Editing a minibinder against a DUF2977 domain-containing protein

The target was a DUF2977 domain-containing protein from Limosilactobacillus.

Target sequence: MKAFMYDQHYGYLLAEIEVADANNLPPYATIVAPDPTKSYQKFNGTEWVGGMDNATFQQQVAASIAQQQANIKPSEGQQLLMAQQTNITQLQKTVMAQQANLTQMQKMIMKQQATITDLKKGSN

Starting minibinder: GYNYNAPIPFEAEKDENGIYTLRAGDLRLRVSIHQIKDPDNPDGLIPYFSIKEVPKSMSNRDAIRLALSFYRRFLEENPDAKAAMNFQRVLSQ

A model of the two together, with the target as the first chain:
């Protein structure tokens, strides 16, 4: 069965664990499930309280990651990987541009063929 | 049963991107720490522990235990800190 570990000082949700039954809970754990639509809830001894909706939480985490990445110098290996990913993206854009050009040329060839057909009709 | 609260001795190494790699024997876990808005204090921030990757060979029990060991060391080193962690991805397996 599922149980939920919480921080002994503040009650914040730490982990969802598997236990044999309700009589085998580790210290600072409950079988009371938190609200799945919220993040950062606290257990007060009886119920889960507080927190923020999942969308708001994900927005704050994304902002923190972006700030951390802006302040961190990538490793040499990570810089090489990022450069290769950039090269792959540029190649994909080039292939897309070449495919668009080929489509345009196919349209032009079809127009030329139609024009030739129309000229043949006029000459019989 | 399994004692999730039993500490595992581990070594932690922070890379240049701020990500911690935790090592305990064959066990390995990657964790980042983020500052997010304190739900009880709108002007404050609290640290949130985010698990980057749990190896497929590593049991959920060992992953939780190692992460809790790291979490507790953080609180010991920062006795006034509020902190939170979320293992929902690991536990949903």
């Amino acid at each position: 069965m599922k149980a939920f570990m919480y921080d002994q000082h503040y009650g914040y949700l730490l982990a969802e664990i598997e236990v044999a039954d309700a009589n085998n809970l580790p210290p600072y754990a409950t079988i009371v499930a938190p609200d799945p639509t919220k993040s950062y809830q606290k257990f007060n001894g009886t119920e889960w309280v507080g927190g923020m909706d999942n969308a708001t939480f994900q927005q704050q985490v994304a902002a923190s990651i972006a700030q951390q990445q802006a302040n961190i110098k990538p490793s040499e290996g990570q810089q090489l990987l990022m450069a290769q990913q950039t090269n792959i993206t540029q190649l994909q854009k080039t292939v897309m541009a070449q495919q668009a050009n080929l489509t345009q040329m196919q349209k032009m060839i079809m127009k030329q063929q139609a024009t030739i057909t129309d000229l043949k009709k006029g000459s019989n | 049963g399994y004692n999730y609260n039993a500490p595992i001795p581990f070594e932690a190494e922070k890379d240049e991107n701020g990500i911690y790699t935790l090592r305990a024997g064959d066990l390995r876990l990657r964790v980042s720490i983020h500052q997010i808005k304190d739900p009880d204090n709108p002007d404050g921030l609290i640290p949130y522990f985010s698990i980057k990757e749990v190896p497929k060979s590593m049991s959920n029990r060992d992953a939780i235990r190692l992460a809790l060991s790291f979490y507790r060391r953080f609180l010991e080193e920062n006795p006034d800190a509020k902190a939170a962690m979320n293992f929902q991805r690991v536990l949903s397996q």

All structures, gains, losses and neutral effects described here were computed rather than measured.

The first variant, with glutamate in place of both Pro39 and Phe87, was predicted to bind far worse than the starting design. Pro39, in a binder loop, had rested on the target's Tyr40. Phe87, in the binder's fifth strand, had covered the target's Ala15 and formed a backbone hydrogen bond with its Leu14. The variant could not be placed reliably. Putting charges against these largely nonpolar groups may have been costly, and the starting design remained the running best.

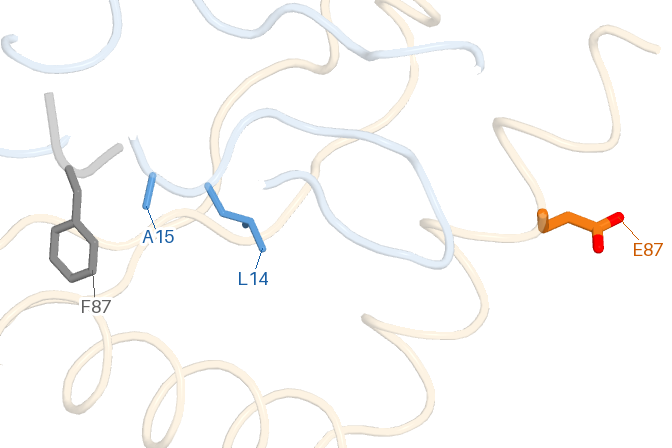
Glutamate in place of Phe87, overlaid on the earlier pose beside target Leu14 and Ala15, with the old side chain gray, the new one orange and target residues blue. Each close-up shows one of several predicted models, with close polar atoms joined by dashes; a bond that most other predictions lack is treated as absent in the text.

The thing to know about glutamate in place of Gln35, with aspartate in place of Asn86, is that the pair left predicted binding about where it was. These binder strand positions only grazed the target's Ser64 and Leu14, respectively, before and after. Small additions, including binder Tyr48 meeting target Val61, brought no clear benefit. The charges were probably tolerated because they sat at the margins, and neither was kept.

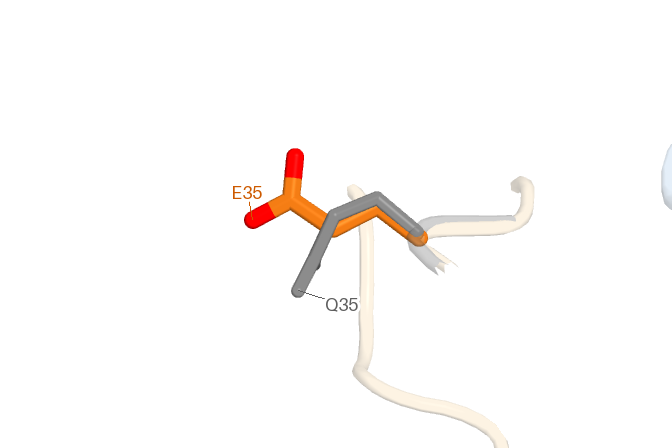
Glutamate in place of Gln35, with no target residue near enough to draw.

Glutamine in place of Tyr71, with isoleucine in place of Lys82, was a loss for predicted binding. From the binder's first helix, Tyr71 had hydrogen-bonded to target Asp7 and leaned on target Leu14, while Lys82, in the fifth strand, lay against target Tyr10. No dependable pose emerged. Glutamine lacks the ring and isoleucine lacks lysine's reach, so either could have mattered.

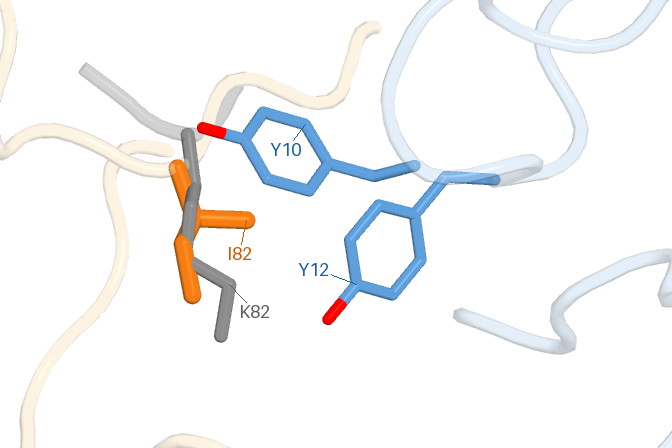
Isoleucine in place of Lys82, with target Tyr10 and Tyr12.

With methionine in place of Asn5 and isoleucine in place of Asn17, the modelled interaction suffered. Both binder loop residues had been peripheral, Asn5 skimming the target's Met5, Pro26 and Pro27, and Asn17 its Ser75. The variant's placement was uncertain, and such faint contacts did not explain the loss.

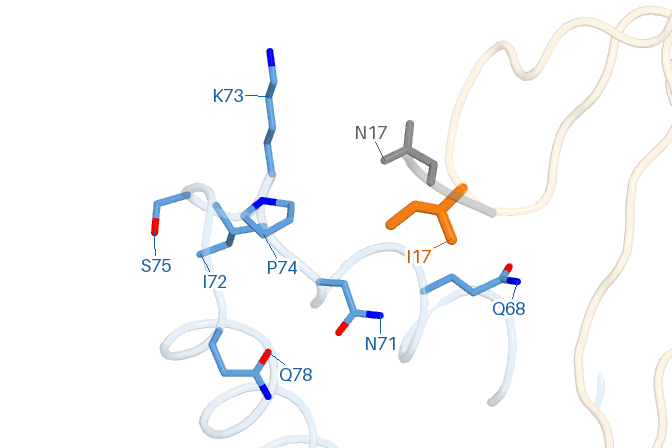
Isoleucine in place of Asn17, near target residues including Gln68, Ile72 and Ser75.

The variant with threonine in place of Gln35 and histidine in place of Tyr71 was predicted to bind worse. Binder position 35 still just brushed target Ser64. The histidine kept the packing against target Leu14 but lost the hydrogen bond to target Asp7, and the binder shifted. A shorter ring may have bridged those residues less well, although that edit was not tested alone.

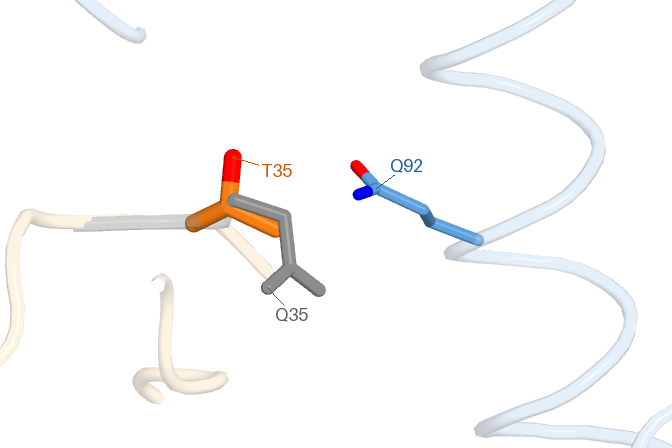
Threonine in place of Gln35, with the old binder overlaid on the new pose and target Gln92 drawn.

Leucine in place of Pro47, glutamate in place of Arg61 and threonine in place of Ala84 together left the computed interaction about as strong as before. The binder's Leu47, in the fourth strand, and Glu61, in the first helix, made no lasting target contact. In its fifth strand, Thr84 kept alanine's packing against target Tyr12 and Tyr40 and added a hydrogen bond to the backbone of target Leu13. The pose moved, and binder Met85 also bonded to that backbone. Extra hydrogen bonds thus brought no net gain, and the edits were set aside.

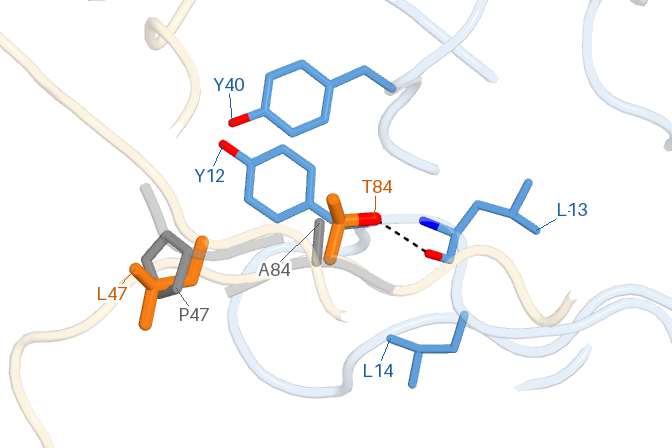
Threonine in place of Ala84 and leucine in place of Pro47, with target Tyr12, Leu13, Leu14 and Tyr40.

Leucine in place of Pro47, with tyrosine in place of Phe87, was roughly neutral for predicted binding. The leucine, like the proline, only grazed target Tyr40. Despite a shifted pose, the tyrosine preserved both the backbone bond to target Leu14 and the packing against target Ala15, plausibly because it retained the aromatic ring. The running best was unchanged.

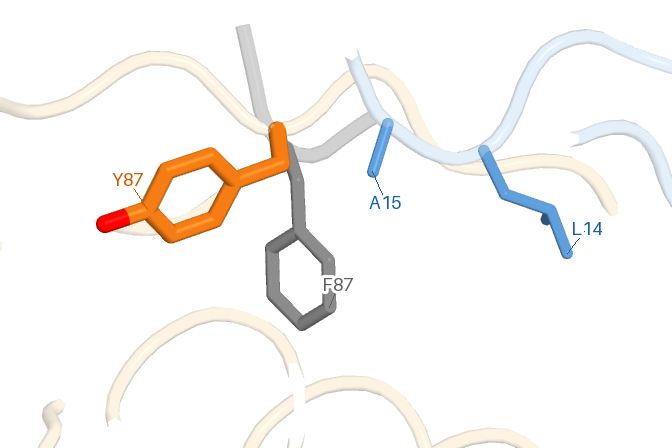
Tyrosine in place of Phe87, with target Leu14 and Ala15.

With asparagine in place of Tyr4 and leucine in place of Phe87, the predicted interaction suffered badly. Tyr4, in a binder loop, had lain across the target's Met5 and Ile17 and hydrogen-bonded to the backbone of its Glu18. The variant had no trustworthy pose. Both edits took rings away from nonpolar residues on the target's strands, a likely source of the damage.

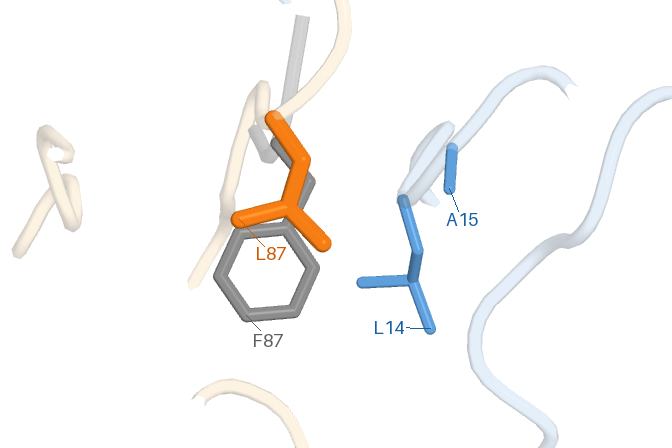
Leucine in place of Phe87, with target Leu14 and Ala15.

The variant with tryptophan in place of Lys82 and arginine in place of Met85 was expected to bind worse. These fifth-strand binder residues had rested against the target's Tyr10 and Leu14, respectively. Without a reliable pose, we can only infer a cause, perhaps a rigid bulky ring replacing a flexible chain, or a charge beside the target's leucine.

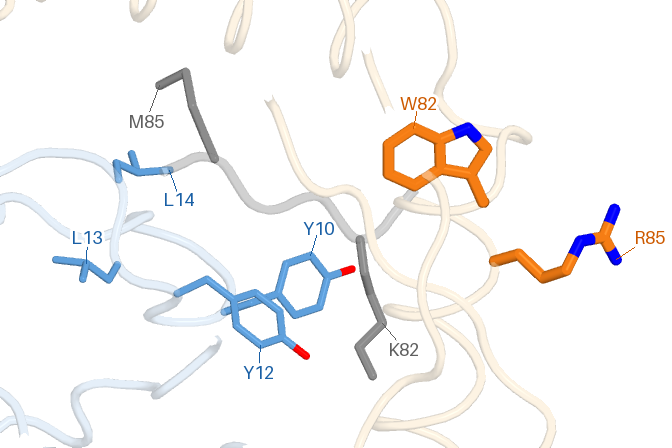
Tryptophan in place of Lys82 and arginine in place of Met85, overlaid on the earlier pose with target Tyr10, Tyr12, Leu13 and Leu14.

The thing to know about arginine in place of Asn17, with leucine in place of Ser50, is that the pair strengthened the predicted interaction. Where asparagine had hardly reached the target, binder Arg17 lay against target Ile72 and made a backbone hydrogen bond to target Gln68. Binder position 50, in the fourth strand, went from no steady contact to lightly touching target Val61 and Ile65. Longer side chains may have helped engage the target's helix and the loop beyond it. Both edits entered the running best.

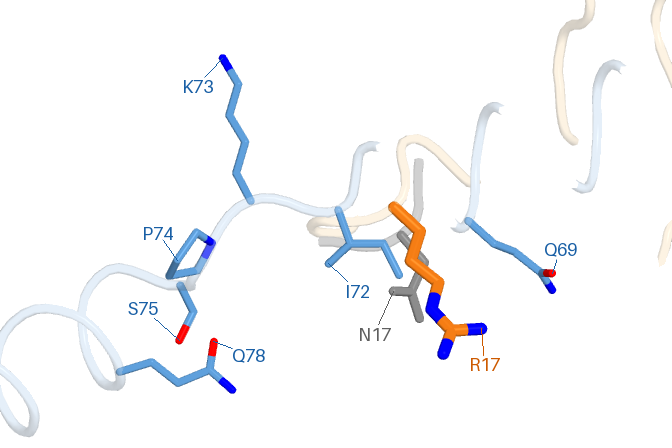
Arginine in place of Asn17, near target residues including Gln69, Ile72 and Ser75.

Tyrosine in place of Ile36, with lysine in place of Tyr71, was a large loss for predicted binding against this new running best. Ile36, in a binder loop, had nestled among the target's Tyr40, Phe57, Gln60 and Val61. No convincing pose was found. Tyrosine may have been too bulky there, while lysine removed the ring beside target Asp7 and Leu14. Any attraction between the lysine and that aspartate evidently failed to compensate.

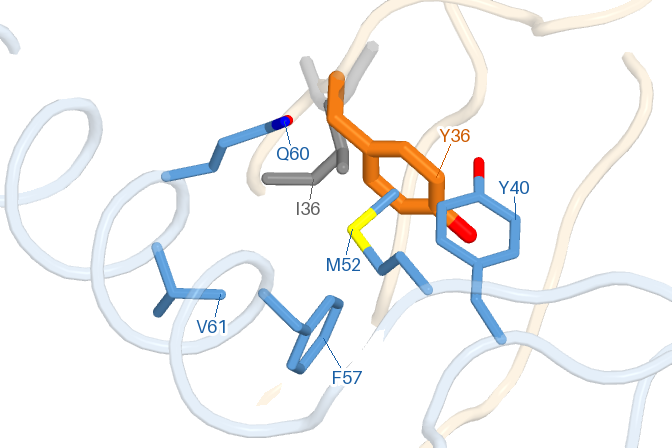
Tyrosine in place of Ile36, overlaid on the earlier pose with target Tyr40, Met52, Phe57, Gln60 and Val61.

With phenylalanine in place of Arg17, glutamate in place of Leu68 and isoleucine in place of Lys82, the computed interaction suffered severely. Leu68, on the binder's first helix, had covered target Met5 and Leu14, where burying a charge would be expensive. But the other edits altered residues touching target Ile72, Tyr10 and Tyr12, and the pose was unresolved, so the blame could not be assigned.

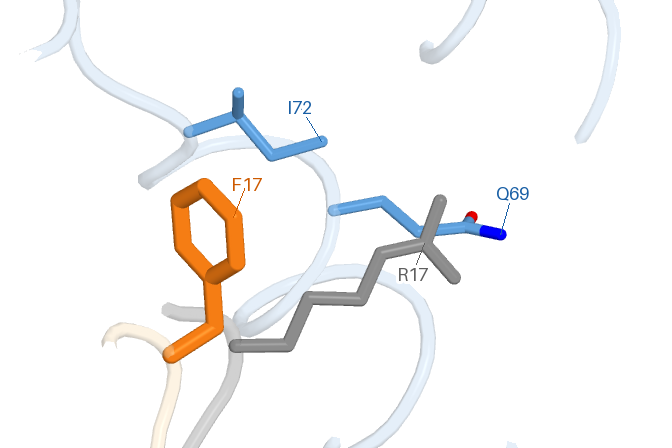
Phenylalanine in place of Arg17, with target Gln69 and Ile72.

The variant with serine in place of Asn86 and leucine in place of Phe87 was predicted to bind worse. In the running best, binder Asn86 rested on target Leu13, a contact serine gave up. Binder Leu87 lost both the packing against target Ala15 and the backbone bond to target Leu14. Distant contacts went too, including the bond from binder Arg17 to target Gln68. The smaller side chains may have seated the fifth strand less securely.

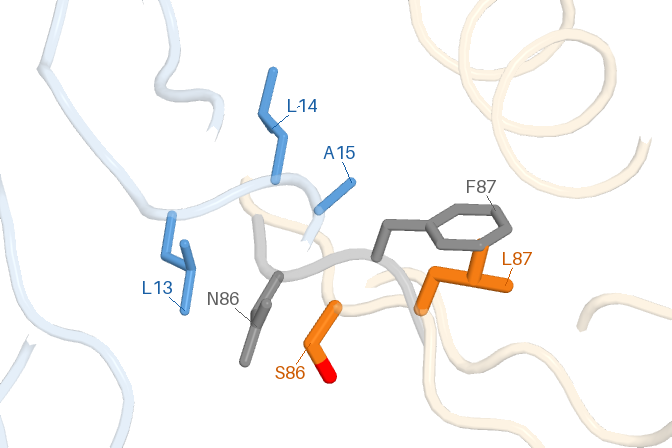
Leucine in place of Phe87 and serine in place of Asn86, with target Leu13, Leu14 and Ala15.

Glycine in place of Ile46, together with threonine in place of Ala84, strengthened the modelled interaction. Ile46, in the binder's fourth strand, had pressed against target Tyr12 and Tyr40. Glycine gave up that packing, but the binder's backbone now hydrogen-bonded to target Tyr40 at Gly46, Pro47 and Lys82. The threonine again bonded to the backbone of target Leu13. Removing bulk may have let the backbone approach more closely. Threonine had appeared earlier in a neutral variant, but in different company, so neither edit could claim sole credit. Both were carried forward.

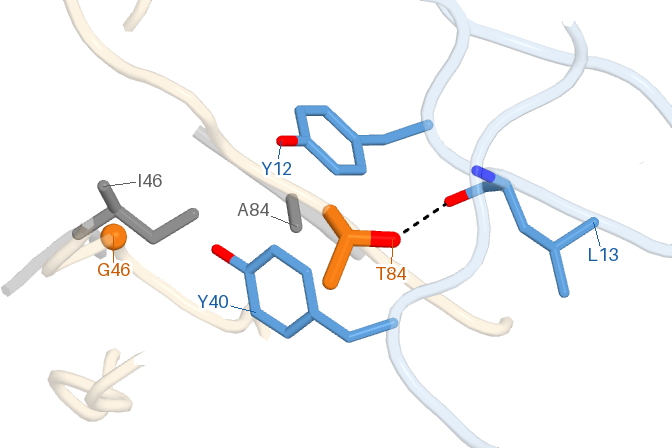
Threonine in place of Ala84 and glycine in place of Ile46, with target Tyr12, Leu13 and Tyr40.

Leucine in place of Pro47, alanine in place of Tyr48 and glutamate in place of Arg61 were together a gain for predicted binding. In the binder's fourth strand, Tyr48 had touched target Phe57 and Val61, and alanine kept only the former. The leucine merely brushed target Tyr40, and the glutamate had no steady partner. Elsewhere, the binder's His34 reached target Val61, its Asp38 met target Tyr40, and its Ile33 made a backbone bond to target Gln68. Backbone bonds from binder positions 46 and 47 to target Tyr40 disappeared, as did those from 85 and 87 to target Leu14. The smaller alanine perhaps let the binder settle against the target's helix, though no variant isolated it. All three edits joined the running best.

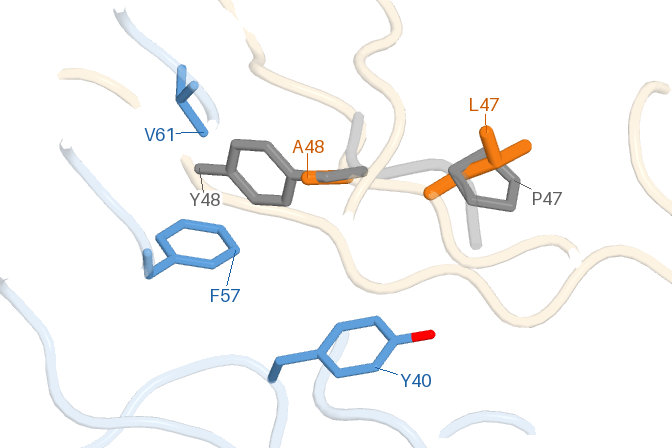
Alanine in place of Tyr48 and leucine in place of Pro47, with target Tyr40, Phe57 and Val61.

With tryptophan in place of both Tyr4 and Ile64, the predicted interaction suffered greatly. Binder Trp4 still covered target Met5 and Ile17. On the binder's first helix, Ile64 had touched target Ala15 and Ile17, whereas tryptophan touched target Leu14 and Ala15 and bonded to the backbone of target Glu16. The pose shifted, adding some contacts but separating binder Ile36 from target Met52 and binder Asp38 from target Tyr40. The larger rings may have levered the binder out of a better overall fit.

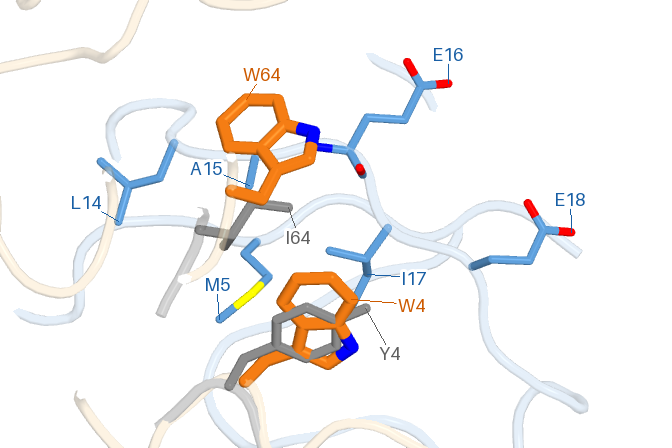
Tryptophan in place of Ile64 and Tyr4, with target Met5 and Leu14 through Glu18.

The variant with glutamate in place of Gln35 and valine in place of Phe74 was predicted to bind about as well as the running best. Binder position 35 still only skimmed target Gln60 and Ser64, and position 74, in the first helix, had no stable target contact either way. Binder Tyr71 regained a hydrogen bond to target Asp7 that the running best lacked, without evident benefit. Neither edit was kept.

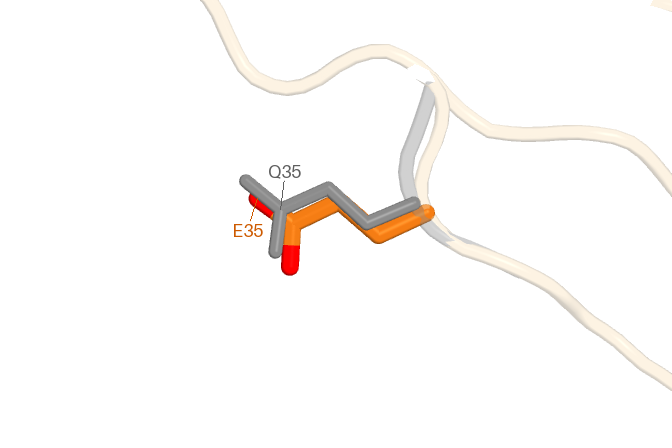
Glutamate in place of Gln35, with no target residue close enough to show.

The best design overall therefore carried Arg17, Gly46, Leu47, Ala48, Leu50, Glu61 and Thr84. It was predicted to bind far better than the starting design, with a confidently modelled interface.

Final minibinder: GYNYNAPIPFEAEKDERGIYTLRAGDLRLRVSIHQIKDPDNPDGLGLAFLIKEVPKSMSNEDAIRLALSFYRRFLEENPDAKATMNFQRVLSQ

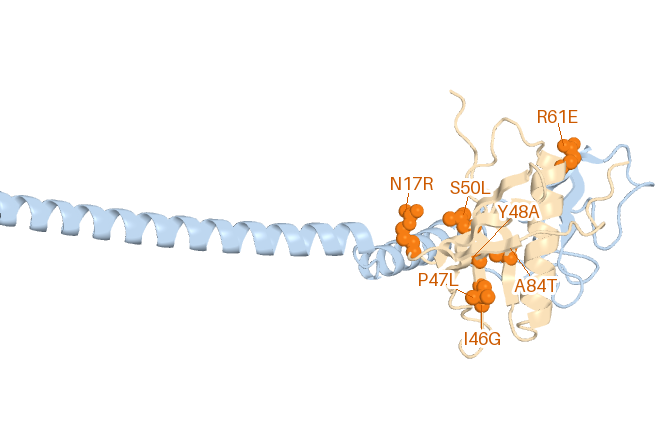
The whole final complex, with the target pale blue, the binder pale orange and side chains that differ from the start as orange spheres.

So what did this target want from a binder? Along the target's Met5, Leu14, Ala15 and Ile17, the predictions favored a largely nonpolar cover, with the binder's rings at positions 4, 71 and 87 and its aliphatic chains at 64, 68 and 85. Around the target's Tyr10, Tyr12, Leu13 and Tyr40, they favored a long, flexible lysine at binder position 82, and glycine at 46 combined with a hydrogen-bonding threonine at 84. Toward the target's helix and its Ile72, they favored keeping the binder's His34 and compact Ile36, with a small residue at 48, leucine at 50 and arginine at 17.

Because the edits came in groups, these preferences remain inferences. The predictions argued against charges facing the nonpolar patch, against trading the binder's rings at 4, 71 and 87 for smaller or nonaromatic side chains, and against bulky rings at 36, 64 and 82. They favored a good overall fit, which an added hydrogen bond did not guarantee.